# Substitutions in a minibinder against a Neisseria YafQ family toxin

The starting design is a helical minibinder of 74 residues, and it cannot be placed on its target with any confidence. That target is a YafQ family toxin from a type II toxin-antitoxin system of Neisseria. All structures and binding effects described here are computed predictions, and experiments might show something different.

Target sequence: MSASSVLKSGFSCCTAIPVSATLCIAFRSLKNELVPANQFKRDAKKQWQILLGNDWITVAGCLMNGEPIPEKYKDHSLTGNYYGYRECHIRPDMLLIYRQDGDEICLLRLGISDKV

Starting design: DFMRDIMVVLSLQQQSPRLAAVFERTMERRARHPRIRSADRKLRIVRRTVEFVAANPGASDAEVDAFAERLMNQ

A model of the two together, with the target as the first chain:
């Protein structure tokens, strides 16, 4: 059996890029788990349309992947009674309040900025 | 459960650019079906379509769209 027969039978002609590279990208580990608090679950039912929108998917994806939230969402730390929490603007009038605890991200609140 | 379906969809979208594209296309196609008004049904159609693609990676975009359309017409 020649070496070229083994190459034809065992491997693609583009072996510099493994066949499983696309699959690895497709199933990469998420860095953080999103953990909705009971208050967030109640808020989410009221704001369910936001949770189907691209802004939410982008922000939640960044949180799950441990990536910076884009500047347009104005992510920032909170003070006072919410010390240790962060908020970002899913929309100009809609806030997500959350806190990272290790590899978990507690989703605390989702709601209108004047009423959060 | 609504929150579980949301988290499943998010998890699958983060794992694959194709699944994210399927989500967006299915949401857009669903908007052409005004009789589908329930948040739970909207989400379930999207979840099932994304799961179909994850289980059938060889399916063409046309096959995926046909699957989603069948769900919307149930």
């Amino acid at each position: 059996m020649s070496a070229s027969s083994v190459l034809k039978s065992g491997f693609s002609c583009c072996t510099a890029i493994p066949v499983s590279a696309t699959l690895c990208i497709a199933f990469r580990s998420l860095k953080n788990e999103l953990v909705p608090a009971n208050q967030f679950k109640r808020d989410a039912k009221k704001q369910w349309q936001i949770l189907l929108g691209n802004d939410w998917i982008t922000v939640a994806g960044c949180l799950m992947n441990g990536e910076p939230i884009p500047e347009k969402y104005k992510d920032h730390s909170l003070t006072g009674n919410y010390y240790g929490y962060r908020e970002c603007h899913i929309r100009p009038d809609m806030l997500l309040i959350y806190r990272q605890d290790g590899d978990e991200i507690c989703l605390l609140r989702l709601g209108i900025s004047d009423k959060v | 459960d609504f929150m579980r379906d949301i988290m499943v969809v998010l998890s699958l979208q983060q794992q694959s650019p194709r699944l994210a594209a399927v989500f967006e296309r299915t949401m857009e196609r669903r908007a052409r079906h005004p009789r589908i008004r329930s948040a739970d049904r909207k989400l379930r159609i999207v979840r099932r379509t994304v799961e179909f693609v994850a289980a059938n990676p060889g399916a063409s975009d046309a096959e995926v769209d046909a699957f989603a359309e069948r769900l919307m017409n149930q």

Each design is made from the best one so far, called the template, and is compared with it.

## The binder's helices opposite target Leu52 and Met64

With arginine in place of Ser11 and glycine in place of Met27, the binder scores above the starting design. It now has a defined position, in which Arg11 on helix 1 grazes target Met64 and Gly27 on helix 2 just reaches target Leu52. Glycine may let helix 2 approach more closely, but both contacts are slight and the two effects cannot be separated. This design becomes the template.

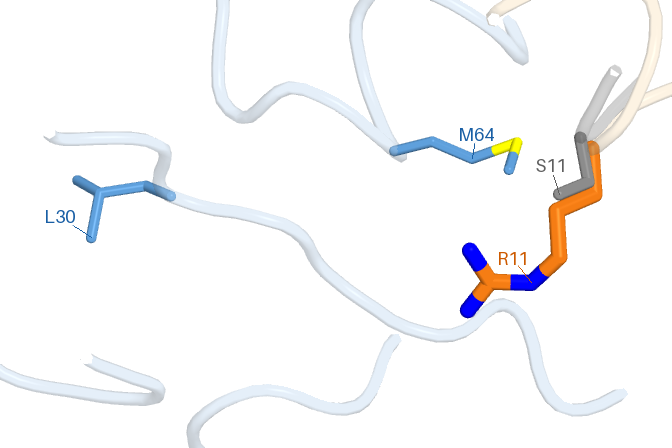
Arginine in place of binder Ser11, near target Leu30 and Met64, with the old side chain gray, the new one orange and the target's residues blue. Only one of the repeated predictions is pictured each time, with dashes for its possible hydrogen bonds; the text counts only contacts that most of the models share.

Methionine in place of Leu43, on helix 3, is predicted to strengthen binding. The leucine only brushes target Leu52, whereas the methionine packs against it. A longer, unbranched side chain probably reaches this hydrophobic surface more easily, and the substitution is carried forward.

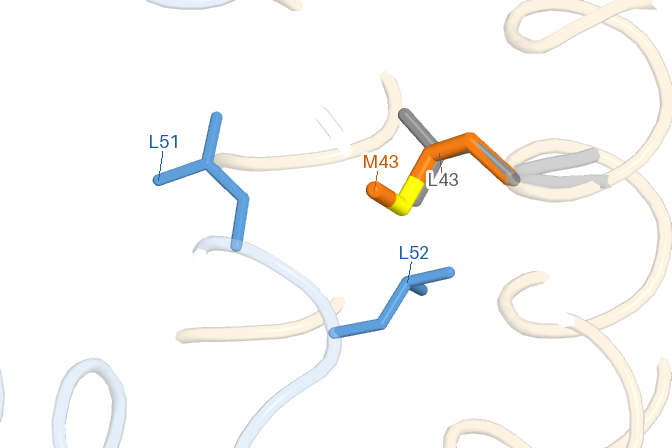
Methionine in place of binder Leu43, near target Leu51 and Leu52, with the old binder laid onto the new pose.

## The surface around target Asn54 and Ile57

Lysine in place of Gln13, on helix 1, is computed to be unfavorable. Both residues lie against target Ile57, but the binder shifts position. A positive charge may be less welcome than a neutral amide beside this nonpolar side chain, although the contacts do not establish the cause. The template keeps Gln13.

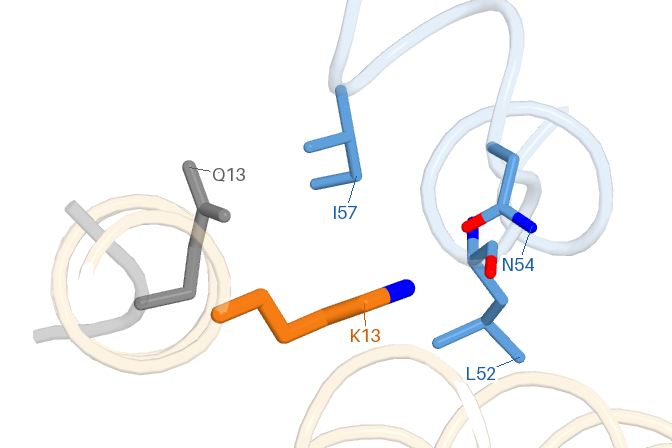
Lysine in place of binder Gln13, with target Leu52, Asn54 and Ile57.

A design with glutamate in place of Arg11 and tyrosine in place of Phe23 scores about level with the template. Position 11 stays in marginal contact with target Leu30 and Met64 despite the reversed charge. Phe23 rests on target Leu52 and Ile57, while Tyr23 keeps the Ile57 contact and hydrogen-bonds to the backbone of target Leu51. The binder also moves, and its Leu10 and Gln13 lose their packing on Ile57. Gains and losses may cancel, and neither substitution is kept.

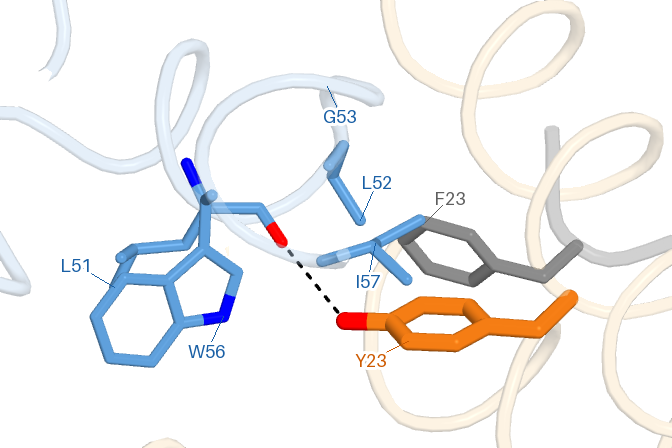
Tyrosine in place of binder Phe23, with target Leu51, Leu52, Gly53, Trp56 and Ile57.

Aspartate in place of Glu24, on helix 2, leaves predicted binding essentially unchanged. The glutamate leans on target Asn54, and the shorter aspartate forms a hydrogen bond to it. Such a bond may bring little net benefit when both partners could otherwise bond to water. Glu24 stays.

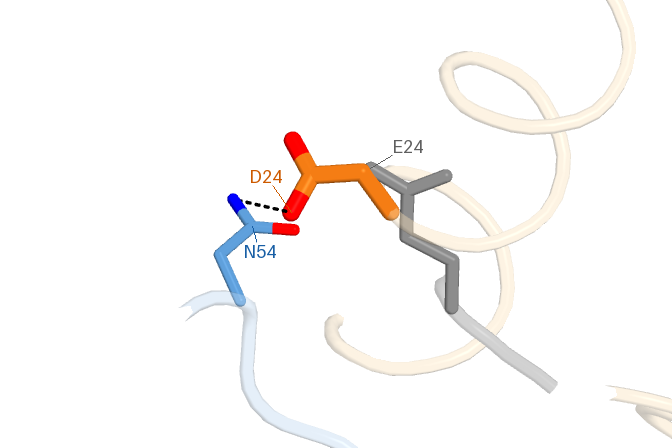
Aspartate in place of binder Glu24, beside target Asn54.

## The patch at target Phe40

Tryptophan in place of Met3, on helix 1, is computed to be neutral. The methionine sits against target Pro36, Phe40 and Lys41. The tryptophan keeps the first two and exchanges Lys41 for target Trp56 and Leu107 as the binder shifts. The patch appears to accept a larger hydrophobic group without rewarding it, and the template retains methionine.

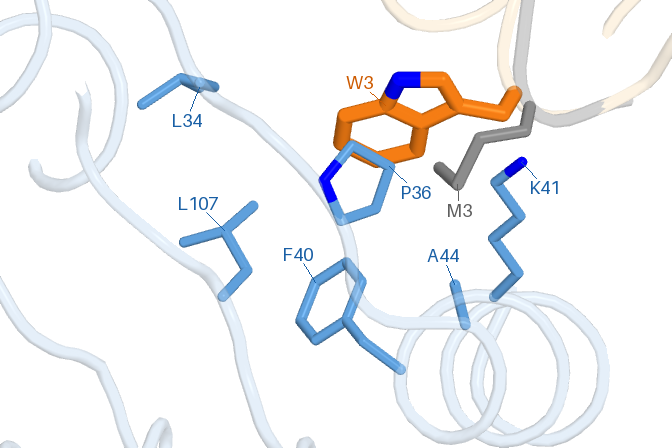
Tryptophan in place of binder Met3, among target Leu34, Pro36, Phe40, Lys41, Ala44 and Leu107.

## Helix 2 opposite target residues 51 to 57

With tyrosine in place of Glu24, the design scores about the same as the template. The ring packs against target Asn54 as the glutamate does, while the binder moves and its Leu10 loses contact with target Ile57. Neither a shorter acid nor an aromatic ring makes a clear difference, which suggests that position 24 is permissive. The substitution is set aside.

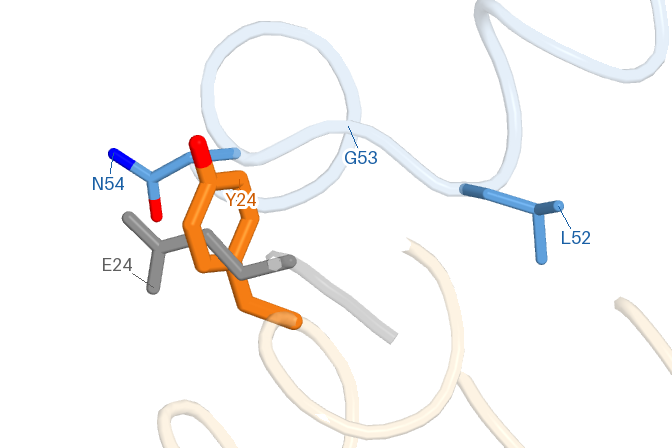
Tyrosine in place of binder Glu24, with target Leu52, Gly53 and Asn54.

Glycine in place of Phe23 is predicted to boost binding greatly. The phenyl ring's packing on target Leu52 and Ile57 gives way to a faint contact with Leu52, and the binder settles into a different position. Binder Gln13 gains a hydrogen bond to the backbone of target Leu52, and binder Gln14 bonds to the backbone of target Ile57 and packs against Met64. In exchange, binder Phe2 leaves target Leu51 and binder Leu10 leaves Ile57.

Glycine usually costs a helix some stability, so the likely benefit is room: the ring may hold the binder away from a better overall fit. This agrees with the lack of gain in the design containing the similarly bulky Tyr23. Gly23 enters the template.

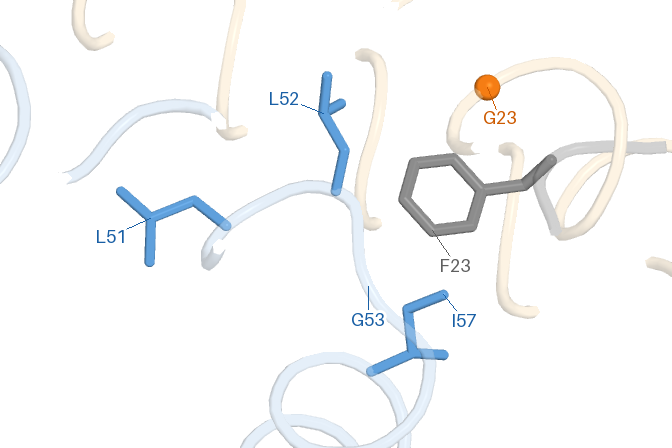
Glycine in place of binder Phe23, with target Leu51, Leu52, Gly53 and Ile57.

## Helix 1 beside target Leu51 and Leu52

Leucine in place of Val9 is predicted to weaken binding. Either side chain makes only glancing contact with target Leu52, but with leucine the hydrogen bond from binder Gln13 to the Leu52 backbone disappears. The extra bulk may disturb the local fit while adding no useful packing. Val9 is retained.

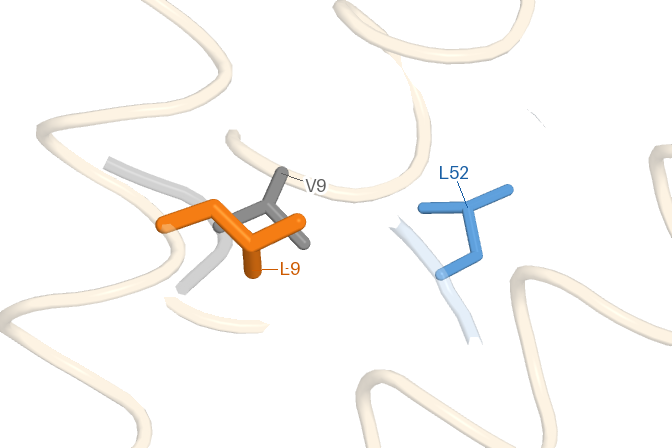
Leucine in place of binder Val9, beside target Leu52.

Leucine in place of Ile6 has no appreciable effect on predicted binding. Both isomers pack against target Leu51, so this contact seems indifferent to where the side chain branches. The template keeps isoleucine.

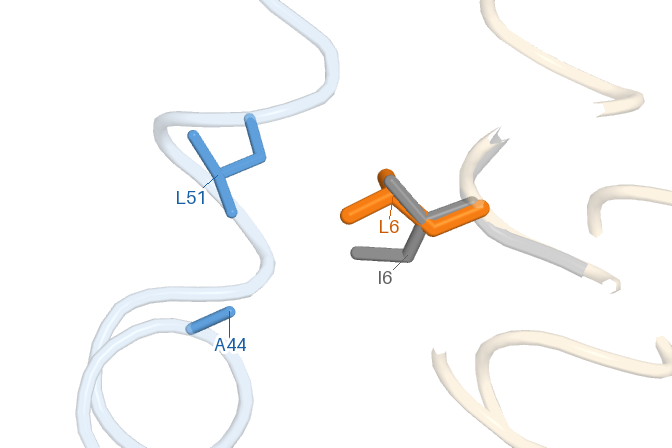
Leucine in place of binder Ile6, with target Ala44 and Leu51.

## Charged and polar positions on helices 3 and 1

Threonine in place of Asp40, on helix 3, scores on a par with the template. The aspartate forms a salt bridge with target Lys45, which the threonine hardly reaches. The bridge therefore appears to contribute little, as is common for ion pairs open to solvent. Asp40 remains in the template.

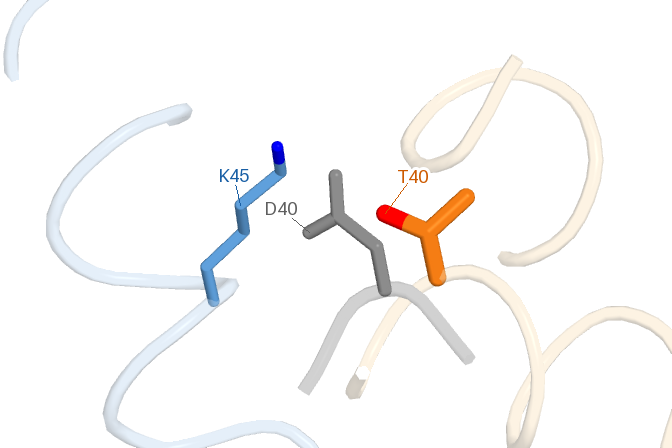
Threonine in place of binder Asp40, beside target Lys45.

Alanine in place of Lys42 is predicted to diminish binding. Both residues contact target Trp48, but the alanine design lacks the hydrogen bond between binder Gln13 and target Leu52. Lysine's long aliphatic stem can cover more of an indole ring than a methyl group can, and it may help to hold the binder where that bond can form. Lys42 is kept.

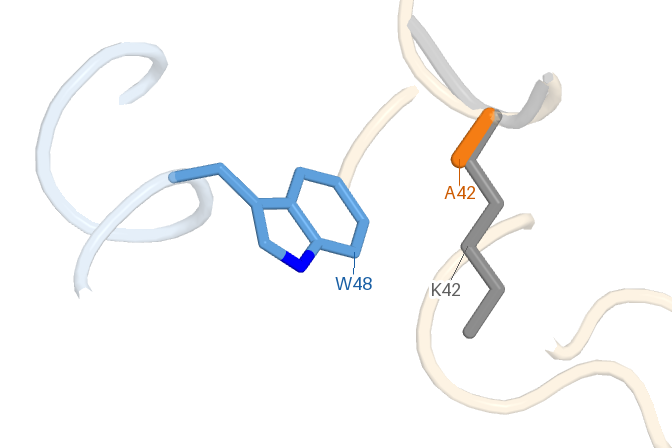
Alanine in place of binder Lys42, beside target Trp48, with the old binder laid onto the new pose.

The design with glutamate in place of Gln13 and lysine in place of Asp40 scores far below the template. In the template, Gln13 bonds to the target's Leu52 backbone and rests on Ile57, and Asp40 pairs with target Lys45. The new design cannot be positioned reliably at all. Charged glutamate cannot donate a hydrogen bond to a backbone carbonyl, and Lys40 would face a like charge. The Thr40 result suggests that merely losing the salt bridge is not the cause, but the penalty cannot be assigned to either substitution alone. Both are discarded.

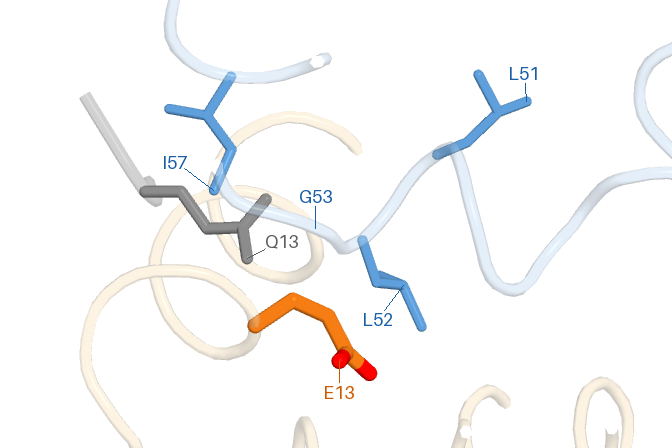
Glutamate in place of binder Gln13, with target Leu51, Leu52, Gly53 and Ile57, the variant being laid onto the template's pose.

## The surroundings of target Trp48

Leucine in place of Ala31, on helix 2, is computed to be strongly unfavorable. The alanine fits against target Trp48 and Gln49. The leucine keeps only Trp48, and binder Gln13 again loses its hydrogen bond to target Leu52. The space probably suits a small side chain, with a larger one disturbing the fit farther along the interface. Ala31 stays.

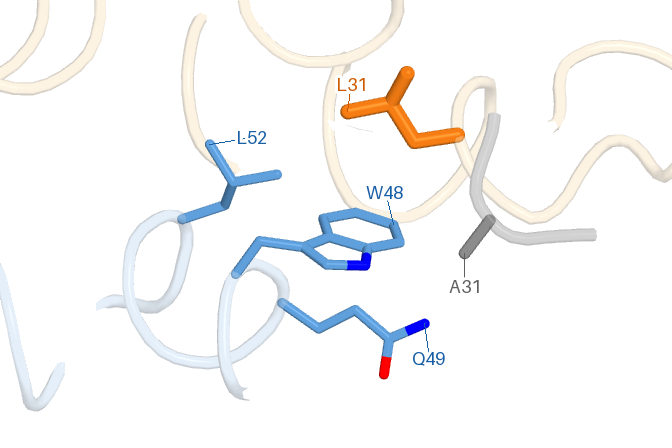
Leucine in place of binder Ala31, with target Trp48, Gln49 and Leu52.

Glutamate in place of Phe2, on helix 1, is predicted to weaken binding severely. The phenylalanine lies across target Ala44, Lys45 and Trp48, and with glutamate the binder has no dependable placement. Exchanging a broad nonpolar ring for a carboxylate, which is costly to bury, plausibly removes an anchor. The template keeps Phe2.

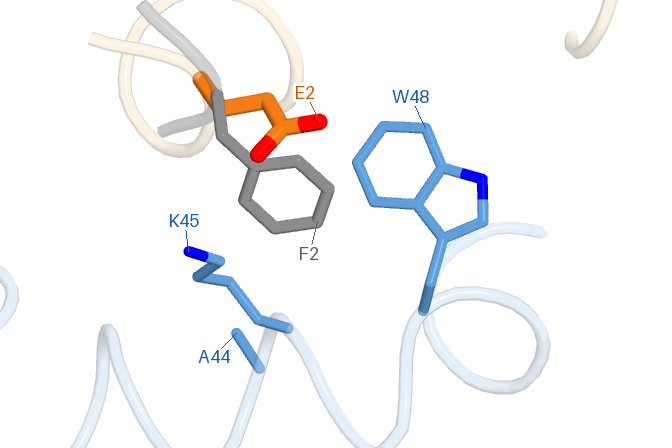
Glutamate in place of binder Phe2, with target Ala44, Lys45 and Trp48.

Leucine in place of Arg30, on helix 2, is computed to be favorable. The arginine has no consistent contact with the target, and the leucine only skims target Trp48, so most of the change lies elsewhere. Binder Met7 moves from target Pro36 to Leu34, binder Leu10 moves from target Met64 to Ile57, and binder Ala39 gains packing on target Lys45. Binder Gln14 gives up its hydrogen bond to the Ile57 backbone. The benefit may come from this redistributed packing more than from the leucine's own contact. The substitution is adopted.

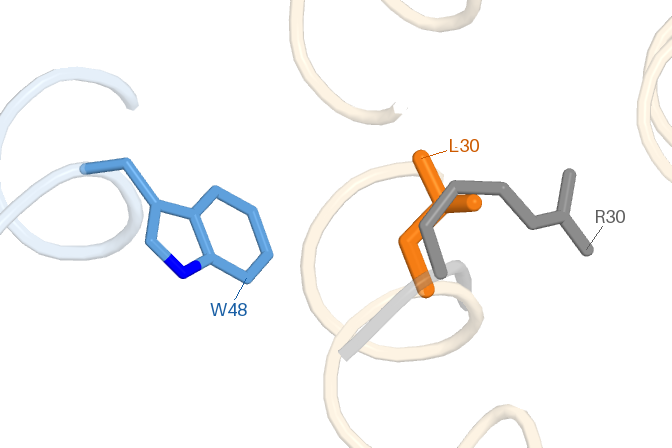
Leucine in place of binder Arg30, beside target Trp48.

## The interface as a whole

The best design of the series carries Arg11, Gly23, Gly27, Leu30 and Met43. It scores far above the starting design, and its interface is predicted with confidence.

Final design: DFMRDIMVVLRLQQQSPRLAAVGERTGERLARHPRIRSADRKMRIVRRTVEFVAANPGASDAEVDAFAERLMNQ

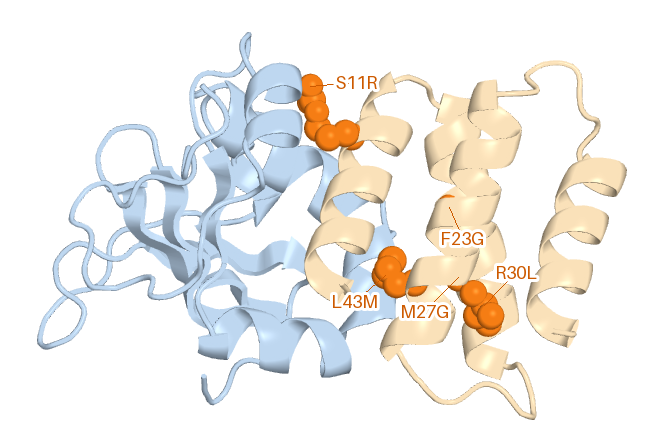
The final complex, with the target pale blue, the binder pale orange and the side chains that differ from the starting design as orange spheres.

The predictions favor a largely hydrophobic interface built around target Trp48 and Leu52. Trp48 is surrounded by binder Phe2, Ala31, Ala39, Lys42 and Met43, while Leu52 is covered by binder Met43 and Val46. Among the residues compared, the preference is for an aromatic ring at binder position 2, a small side chain at 31, a long one at 42, methionine over leucine at 43, and leucine over arginine at 30.

Helix 1 extends this surface. Binder Met3 meets target Pro36, Phe40 and Lys41, and binder Ile6 and Met7 meet target Leu51 and Leu34, respectively. Binder Leu10 lies on target Trp56, Ile57 and Ala60, and binder Arg11 on target Phe27 and Leu30. The polar contact most worth preserving appears to be the hydrogen bond from binder Gln13 to the target's Leu52 backbone, which arrives with glycine at position 23 and is missing from several lower-scoring designs. Binder positions 3, 6 and 24 tolerate the alternatives tried, and the Asp40 salt bridge seems dispensable.

The predictions disfavor added bulk at binder positions 9 and 31, an aromatic ring at 23, an acid at 2, a charge at 13 and a truncated side chain at 42. A positive charge at 40 is also suspect, although it appears only alongside another substitution. Overall, they favor nonpolar cover for the target's Trp48 and Leu52, a neutral amide at binder position 13, and small residues where helix 2 comes close to the target.